The target is a DUF721 domain-containing protein from Gammaproteobacteria: MQDKTKENPTNFKAEGKLGMLFEKAKSHNRFNSKFQSQVPAELSGLSLSLVDGQKVFLVASSASVAYRAQKQKKLLLTILKNIEGLSDAKSLAIMVDEKKY

The starting design is an 82-residue minibinder: SNEAIKNMSPNEREWYNEFILNMDALPRVLSHLKVDKKQFEREFFEYRDKYLAIFKRLSPRILSVYKDLFRLYFRRIVAVIQ

Here is the predicted structure of the unmutated complex.
Amino acid sequence: MQDKTKENPTNFKAEGKLGMLFEKAKSHNRFNSKFQSQVPAELSGLSLSLVDGQKVFLVASSASVAYRAQKQKKLLLTILKNIEGLSDAKSLAIMVDEKKY
Amino acid sequence: SNEAIKNMSPNEREWYNEFILNMDALPRVLSHLKVDKKQFEREFFEYRDKYLAIFKRLSPRILSVYKDLFRLYFRRIVAVIQ
């Protein structure tokens, strides 16, 4: 008498390119969570947005956070390389979140 | 409706939270990529229709919640795509 024999919406996956985007988003959520746990407090407004090959895109909540992050790219790359699945990272880009929804 | 969100079962809340988590990440991924807007919209609406059909059977009382969520996230995503 369990709902386990019924469809579970969390098992429903998008097809095509949308499906690939959802899987990429899930992977990036996991990477960002691990990144956030390791980033220094002075960079707490920084988040991992995208992994594209060996390049990692970080988004800063403000220009001041972005400025501090640019000064510490070596540290940030070391943190990224220590995250499981990102050991091949070689470069990063730091963007400021200027888009509003 | 707000009452539907308030009265979600544990399973319904888990589904809701996972949906939100995944949908929140999608505009960020898309902001770095170029995609065919028409193809994305077609696939998004097809996904929406199939997803809503699941809730129409499983939990009809929260169906309107997901209709609203799809409308919200569509606006956010389109704003990012161009």

The site runs from a target loop, which includes P9 and F12, into a helix where hydrophobic L18, L21 and F22 lie among lysines. Target S49 and L50 adjoin it on a strand. The binder's second helix lies along the target helix and reaches the strand, while its third helix covers target L18 and much of the loop.

All structures and outcomes here are computed, and none is measured. Each design is compared with the parent sequence, meaning the highest-ranked design so far.

Q: How does L33I, in the binder loop between the second and third helices, affect the ranking?

A: The design ranks about the same. Leucine only grazes target L21, whereas isoleucine rests against target K24. The side chain finds a different neighbour but is still a hydrocarbon, and the mutation is not kept.

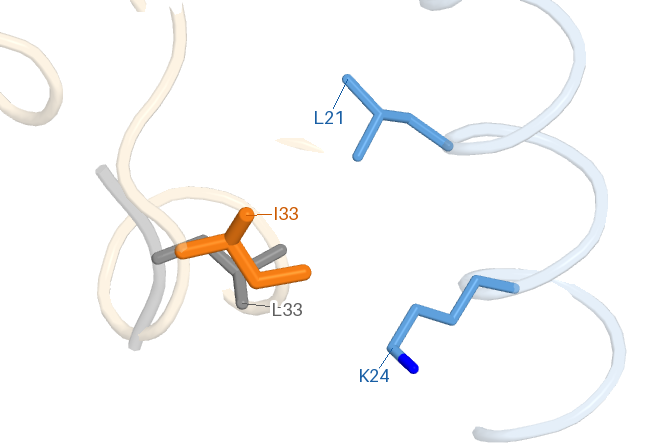
L33I is shown with target L21 and K24, with the old side chain in gray, the new one in orange and target residues in blue. Each close-up shows one of several predicted models, with close polar atoms joined by dashes; a bond that most other predictions lack is treated as absent in the text.

Q: What does L33E do at the same position?

A: It ranks higher and becomes the parent sequence. Glutamate lies against target L21, which leucine hardly reaches, and forms salt bridges with target K17 and K24. A polar tip probably suits this lysine-flanked spot better than a hydrocarbon does.

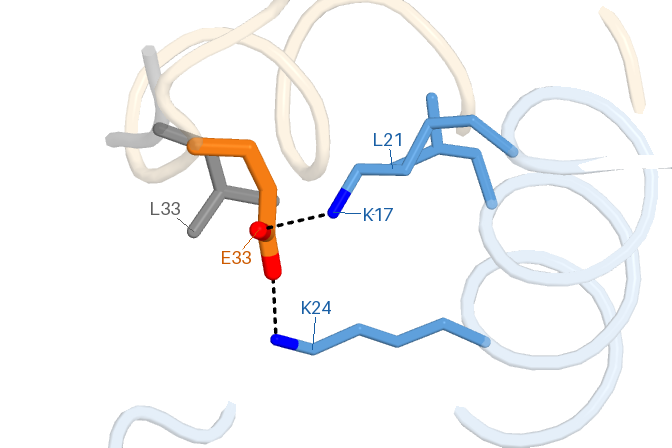
L33E appears with target K17, L21 and K24, the old binder overlaid on the new pose.

Q: Y51V shrinks an aromatic residue in the binder's third helix. Where does the design rank?

A: Level with the parent sequence, so Y51 stays. Tyrosine contacts target P9, T10 and F12, while valine just brushes P9 and F12. Elsewhere, binder E43 and F44 gain contacts with target G16 and L18 respectively, which may offset the loss.

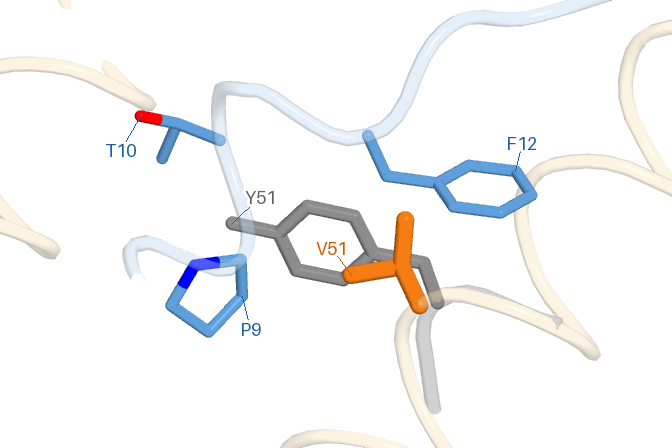
Y51V is shown beside target P9, T10 and F12.

Q: What happens when A53K adds a positive charge to that helix?

A: The ranking hardly moves, and alanine is retained. Neither side chain has a lasting contact with the target. Binder E43 picks up target G16 and binder Y51 lets go of target F12, with no evident net effect.

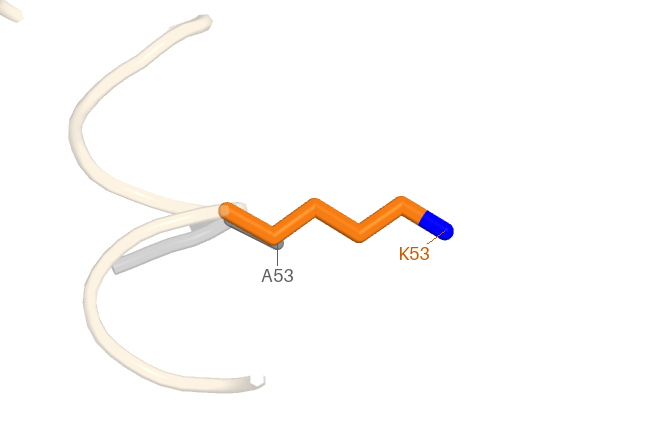
A53K is shown with no target residue near enough to draw.

Q: E18D shortens an acidic side chain in the binder's second helix. How does it compare?

A: It roughly ties with the parent sequence, which keeps E18. Glutamate both touches target T10 and hydrogen-bonds to it, while aspartate keeps only the packing. That hydrogen bond seems to contribute little.

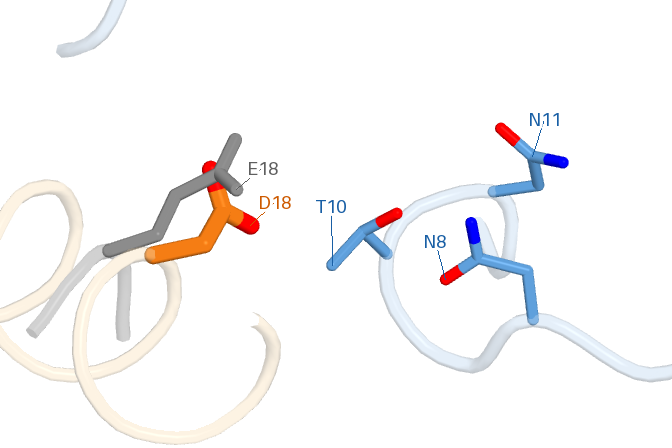
E18D appears alongside target N8, T10 and N11.

Q: What follows when E33Q replaces the acid in the binder loop with an amide?

A: The rank is essentially unchanged, and E33 stays. The salt bridges to target K17 and K24 disappear, and glutamine only skims those lysines and target L21. This suggests that the advantage over leucine owes more to polarity than to the charge pairs themselves.

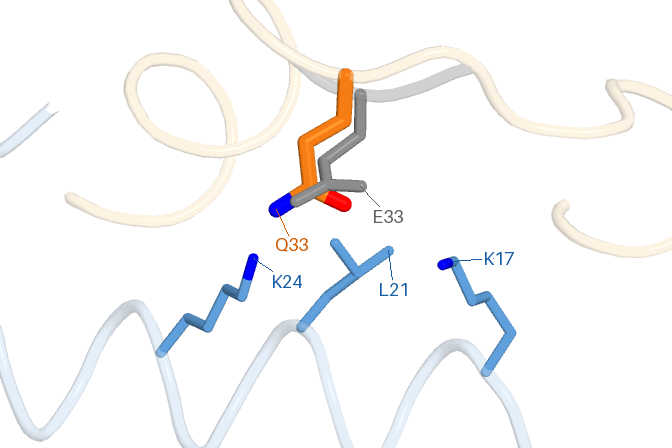
E33Q is drawn with target K17, L21 and K24.

Q: How does K34Y, at the next position in the binder loop, fare?

A: It ranks neither higher nor lower and is set aside. Lysine and tyrosine each make only glancing contact with target K17, so the ring apparently finds no useful surface to cover.

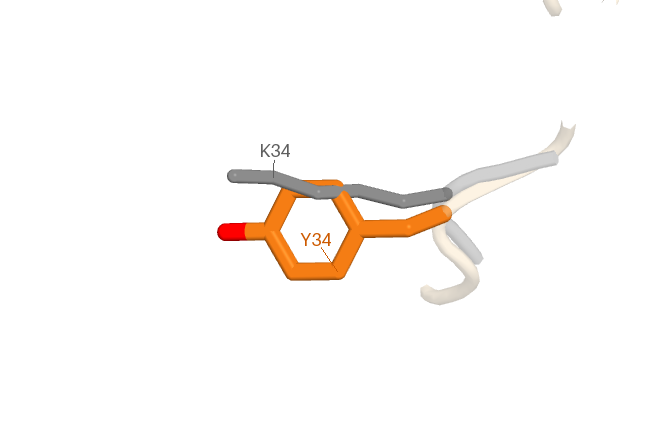
K34Y is shown without target residues, as none lies close enough.

Q: L58F puts a larger hydrophobic residue in the binder's third helix. What is the result?

A: The design holds about the same rank, and L58 remains. Phenylalanine meets target E7 and P9 just as leucine does. Around it, binder E43 gains target G16, while binder E18 and Y51 lose their packing against target T10 and P9 respectively.

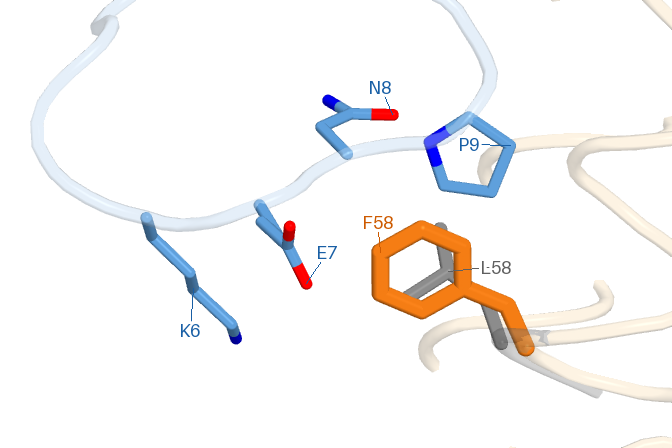
L58F is seen next to target K6, E7, N8 and P9.

Q: W15Q trades a large ring in the binder's second helix for a polar chain. How does the ranking respond?

A: It stays about level, and the parent sequence keeps W15. Tryptophan lies against target N8 and P9, whereas glutamine contacts target T10. Binder E18 no longer packs against target T10, nor binder L58 against target P9. This end of the interface appears to tolerate rearrangement.

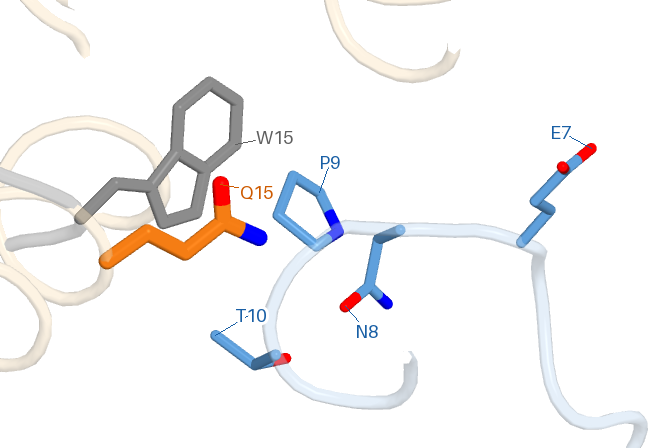
W15Q is shown with target E7, N8, P9 and T10.

Q: Where does Y47I, in the binder's third helix, place the design?

A: Lower than the parent sequence, so Y47 is kept. Tyrosine spans target F12 and A14 in the loop and L18 and F22 in the helix. Isoleucine retains A14 and L18 but misses the phenylalanines, and binder F40 loses target L21. New contacts from binder K34 and F44 evidently do not compensate. The ring's reach probably matters because it joins these parts of the site.

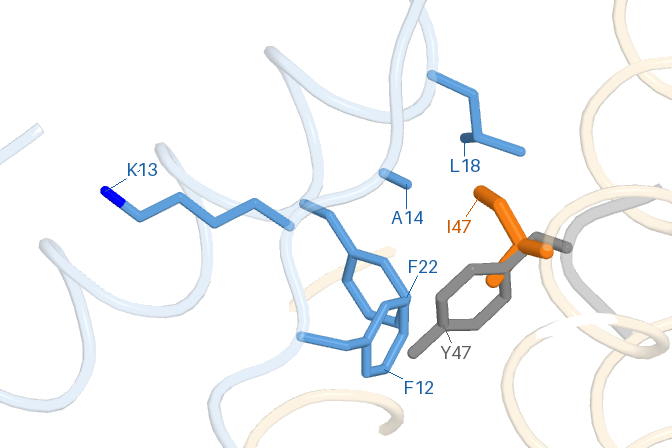
Y47I appears among target F12, K13, A14, L18 and F22.

Q: V29W enlarges a side chain in the binder's second helix. What comes of it?

A: The design ranks lower and is dropped. Valine sits against target K24 and A25, and tryptophan adds target H28 and L50. However, the backbone-mediated hydrogen bonds from binder L21 to target N29 and from binder R28 to target S49 are lost, as is binder E43's packing against target L18. The ring may be too bulky for the helices to sit together as before.

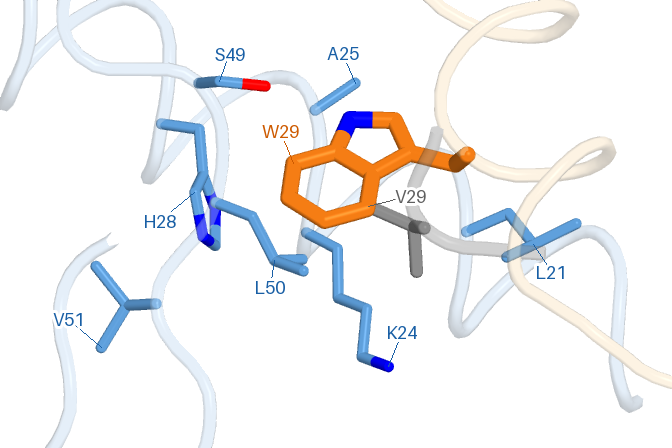
V29W is drawn with target residues including K24, A25, H28, S49 and L50.

Q: What is the effect of L30V, one residue further along that binder helix?

A: This design ranks higher, and V30 joins E33 in the parent sequence. Leucine and valine both contact target L21. The difference lies nearby, where binder F44 gains target L18 and binder F40 gives up target L21. A shorter side chain may let the binder settle differently around these leucines.

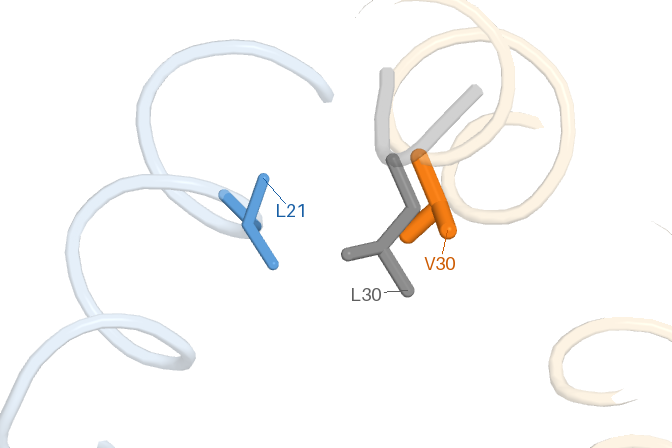
L30V is shown against target L21.

Q: F55Y adds a hydroxyl to a ring in the binder's third helix. How does it rank?

A: About even with the parent sequence, which keeps F55. Either ring rests on target P9, and the hydroxyl makes no new contact with the target.

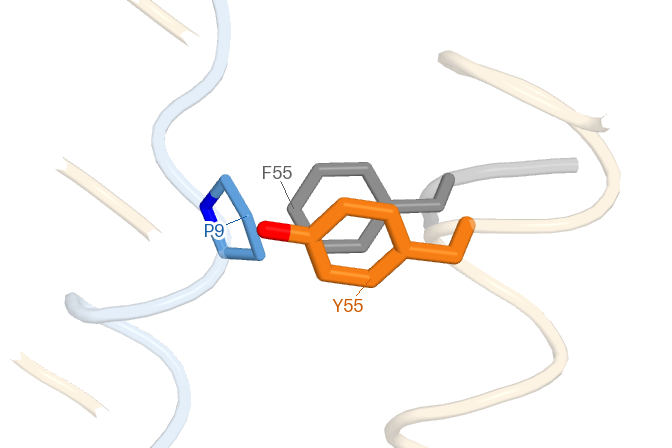
F55Y appears beside target P9.

Q: How does the design fare with F40W, also in the binder's third helix?

A: It ranks lower, so F40 stays. Phenylalanine packs against target L18, but tryptophan only grazes target L18 and L21, and binder F44 loses its hold on L18 as well. The larger ring probably fits poorly here and disturbs its neighbour.

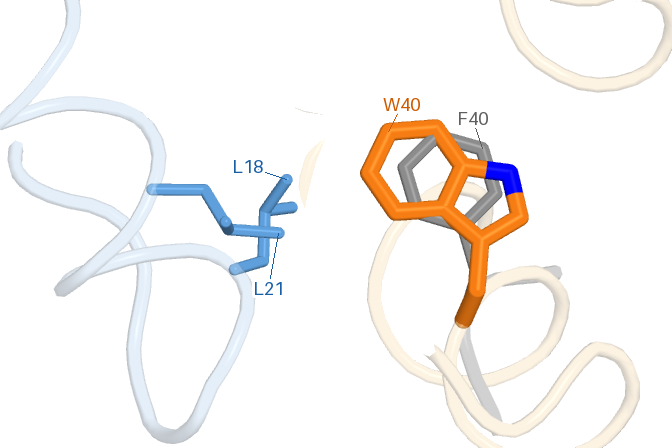
F40W is seen with target L18 and L21.

Q: R57K exchanges one basic residue for another in the same binder helix. What happens?

A: There is no clear shift in rank, and R57 is retained. Arginine forms a salt bridge with target E7, while lysine has no persistent target contact. A charge pair at the rim competes with water, which may explain why it is dispensable.

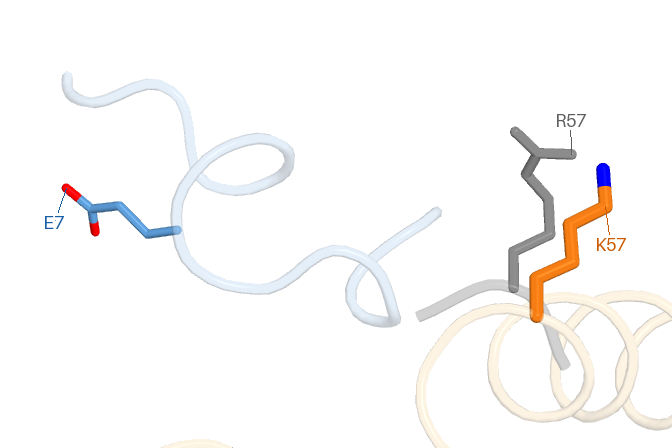
R57K is drawn with target E7.

Q: What does F55H, a smaller and more polar ring on the binder, do?

A: It leaves the rank much as it is and is not carried forward. Histidine contacts target P9, as phenylalanine and tyrosine do. A flat ring seems sufficient against this proline, although no design tests the position without one.

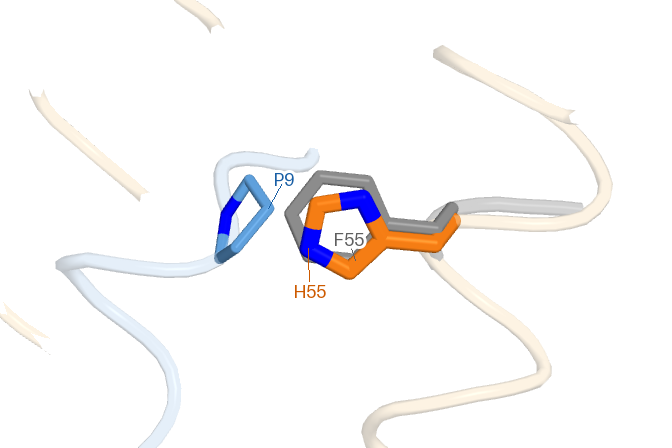
F55H is shown next to target P9.

Q: P27K replaces a proline in the binder's second helix. How does this design compare?

A: It ranks higher, and the parent sequence takes on K27. Neither residue keeps a steady contact with the target, so direct contacts do not explain the result. Binder L26 gains target L18, while binder E33 loses its salt bridge to target K17. Proline lacks the backbone NH used in helical hydrogen bonds, so lysine may allow a more regular helix.

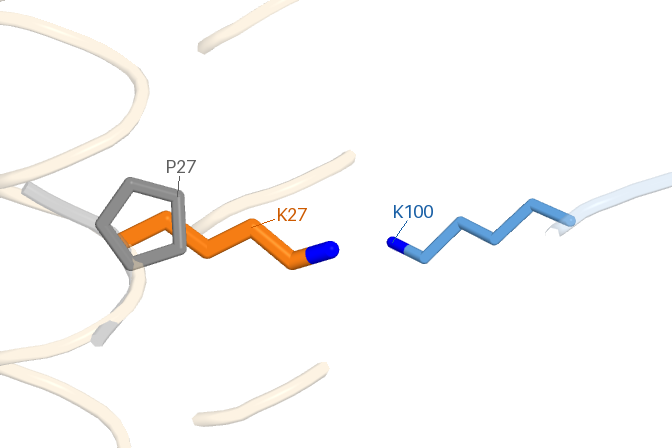
P27K appears with target K100.

Q: What is the outcome of L26E, at the neighbouring binder position?

A: The design ranks lower, and L26 is kept. Leucine contacts target L18, L21 and F22, whereas glutamate touches target F22 and A25. Binder M23 also loses target F22, and binder E43 loses target G16. The likely cost is that a carboxylate must shed water to sit on a hydrophobic patch with no charged partner.

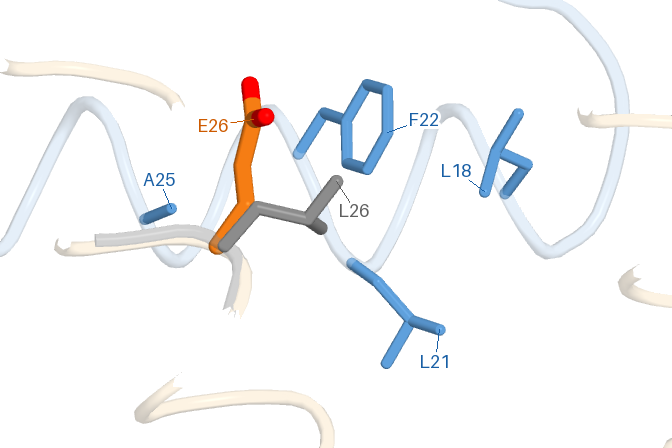
L26E is shown among target L18, L21, F22 and A25.

Q: How does V29W rank now that the binder carries K27 and V30?

A: Far lower than the parent sequence, so V29 stays. Valine contacts target L21, K24 and A25. Tryptophan gives up L21, reaches target H28 and L50, and hydrogen-bonds to the backbone of target K24. Target N29 also switches its hydrogen bond from binder N22 to binder R28. Despite the new contacts, the ring again seems too large for this close approach between helices.

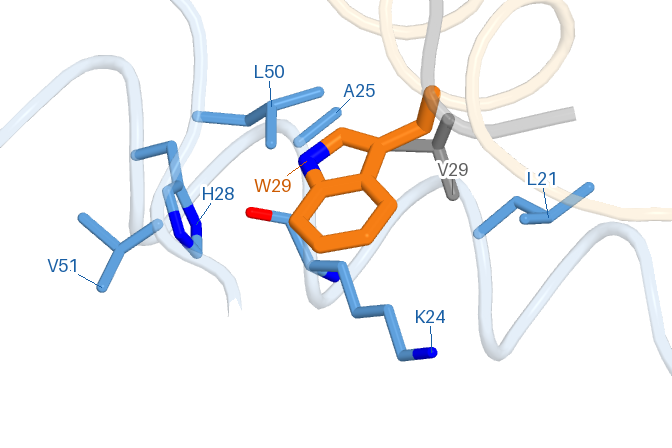
V29W is seen with target L21, K24, A25, H28, L50 and V51.

The best design overall carries P27K/L30V/L33E, ranks far higher than the start and has a confidently predicted interface. Its sequence is: SNEAIKNMSPNEREWYNEFILNMDALKRVVSHEKVDKKQFEREFFEYRDKYLAIFKRLSPRILSVYKDLFRLYFRRIVAVIQ

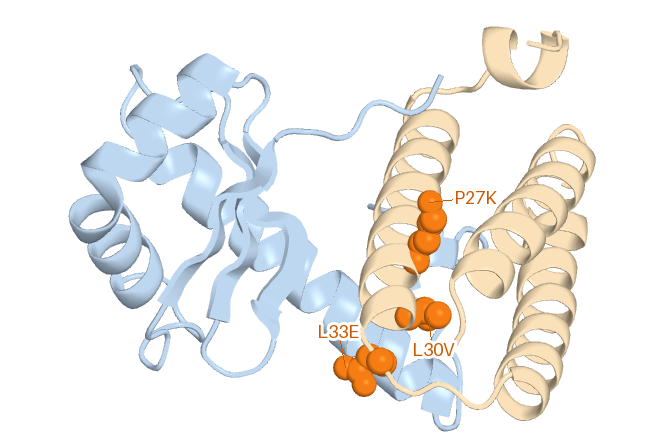
The whole final complex shows the target in pale blue, the binder in pale orange and the side chains changed by P27K/L30V/L33E as orange spheres.

The predictions favor a binder that closely fits the hydrophobic patch formed by target L18, L21 and F22. Binder positions 26, 29, 40 and 47 appear to carry this interface. The preferred side chains are an aliphatic leucine at 26, a compact valine at 29, a phenylalanine at 40, and a tyrosine at 47 that reaches from target F12 to F22. Around them, the rankings favor valine over leucine at binder position 30, helix-compatible lysine over proline at 27, and a polar residue such as glutamate at 33, beside the target's lysines.

The predictions are more permissive along the target loop around P9. Binder positions 15, 18, 51, 55, 57 and 58 each accept the single mutations tried, even where a hydrogen bond or salt bridge is lost. For predicted binding, the changes to avoid are an acid at binder position 26, a shorter aliphatic residue in place of the ring at 47, and tryptophan at 29 or 40.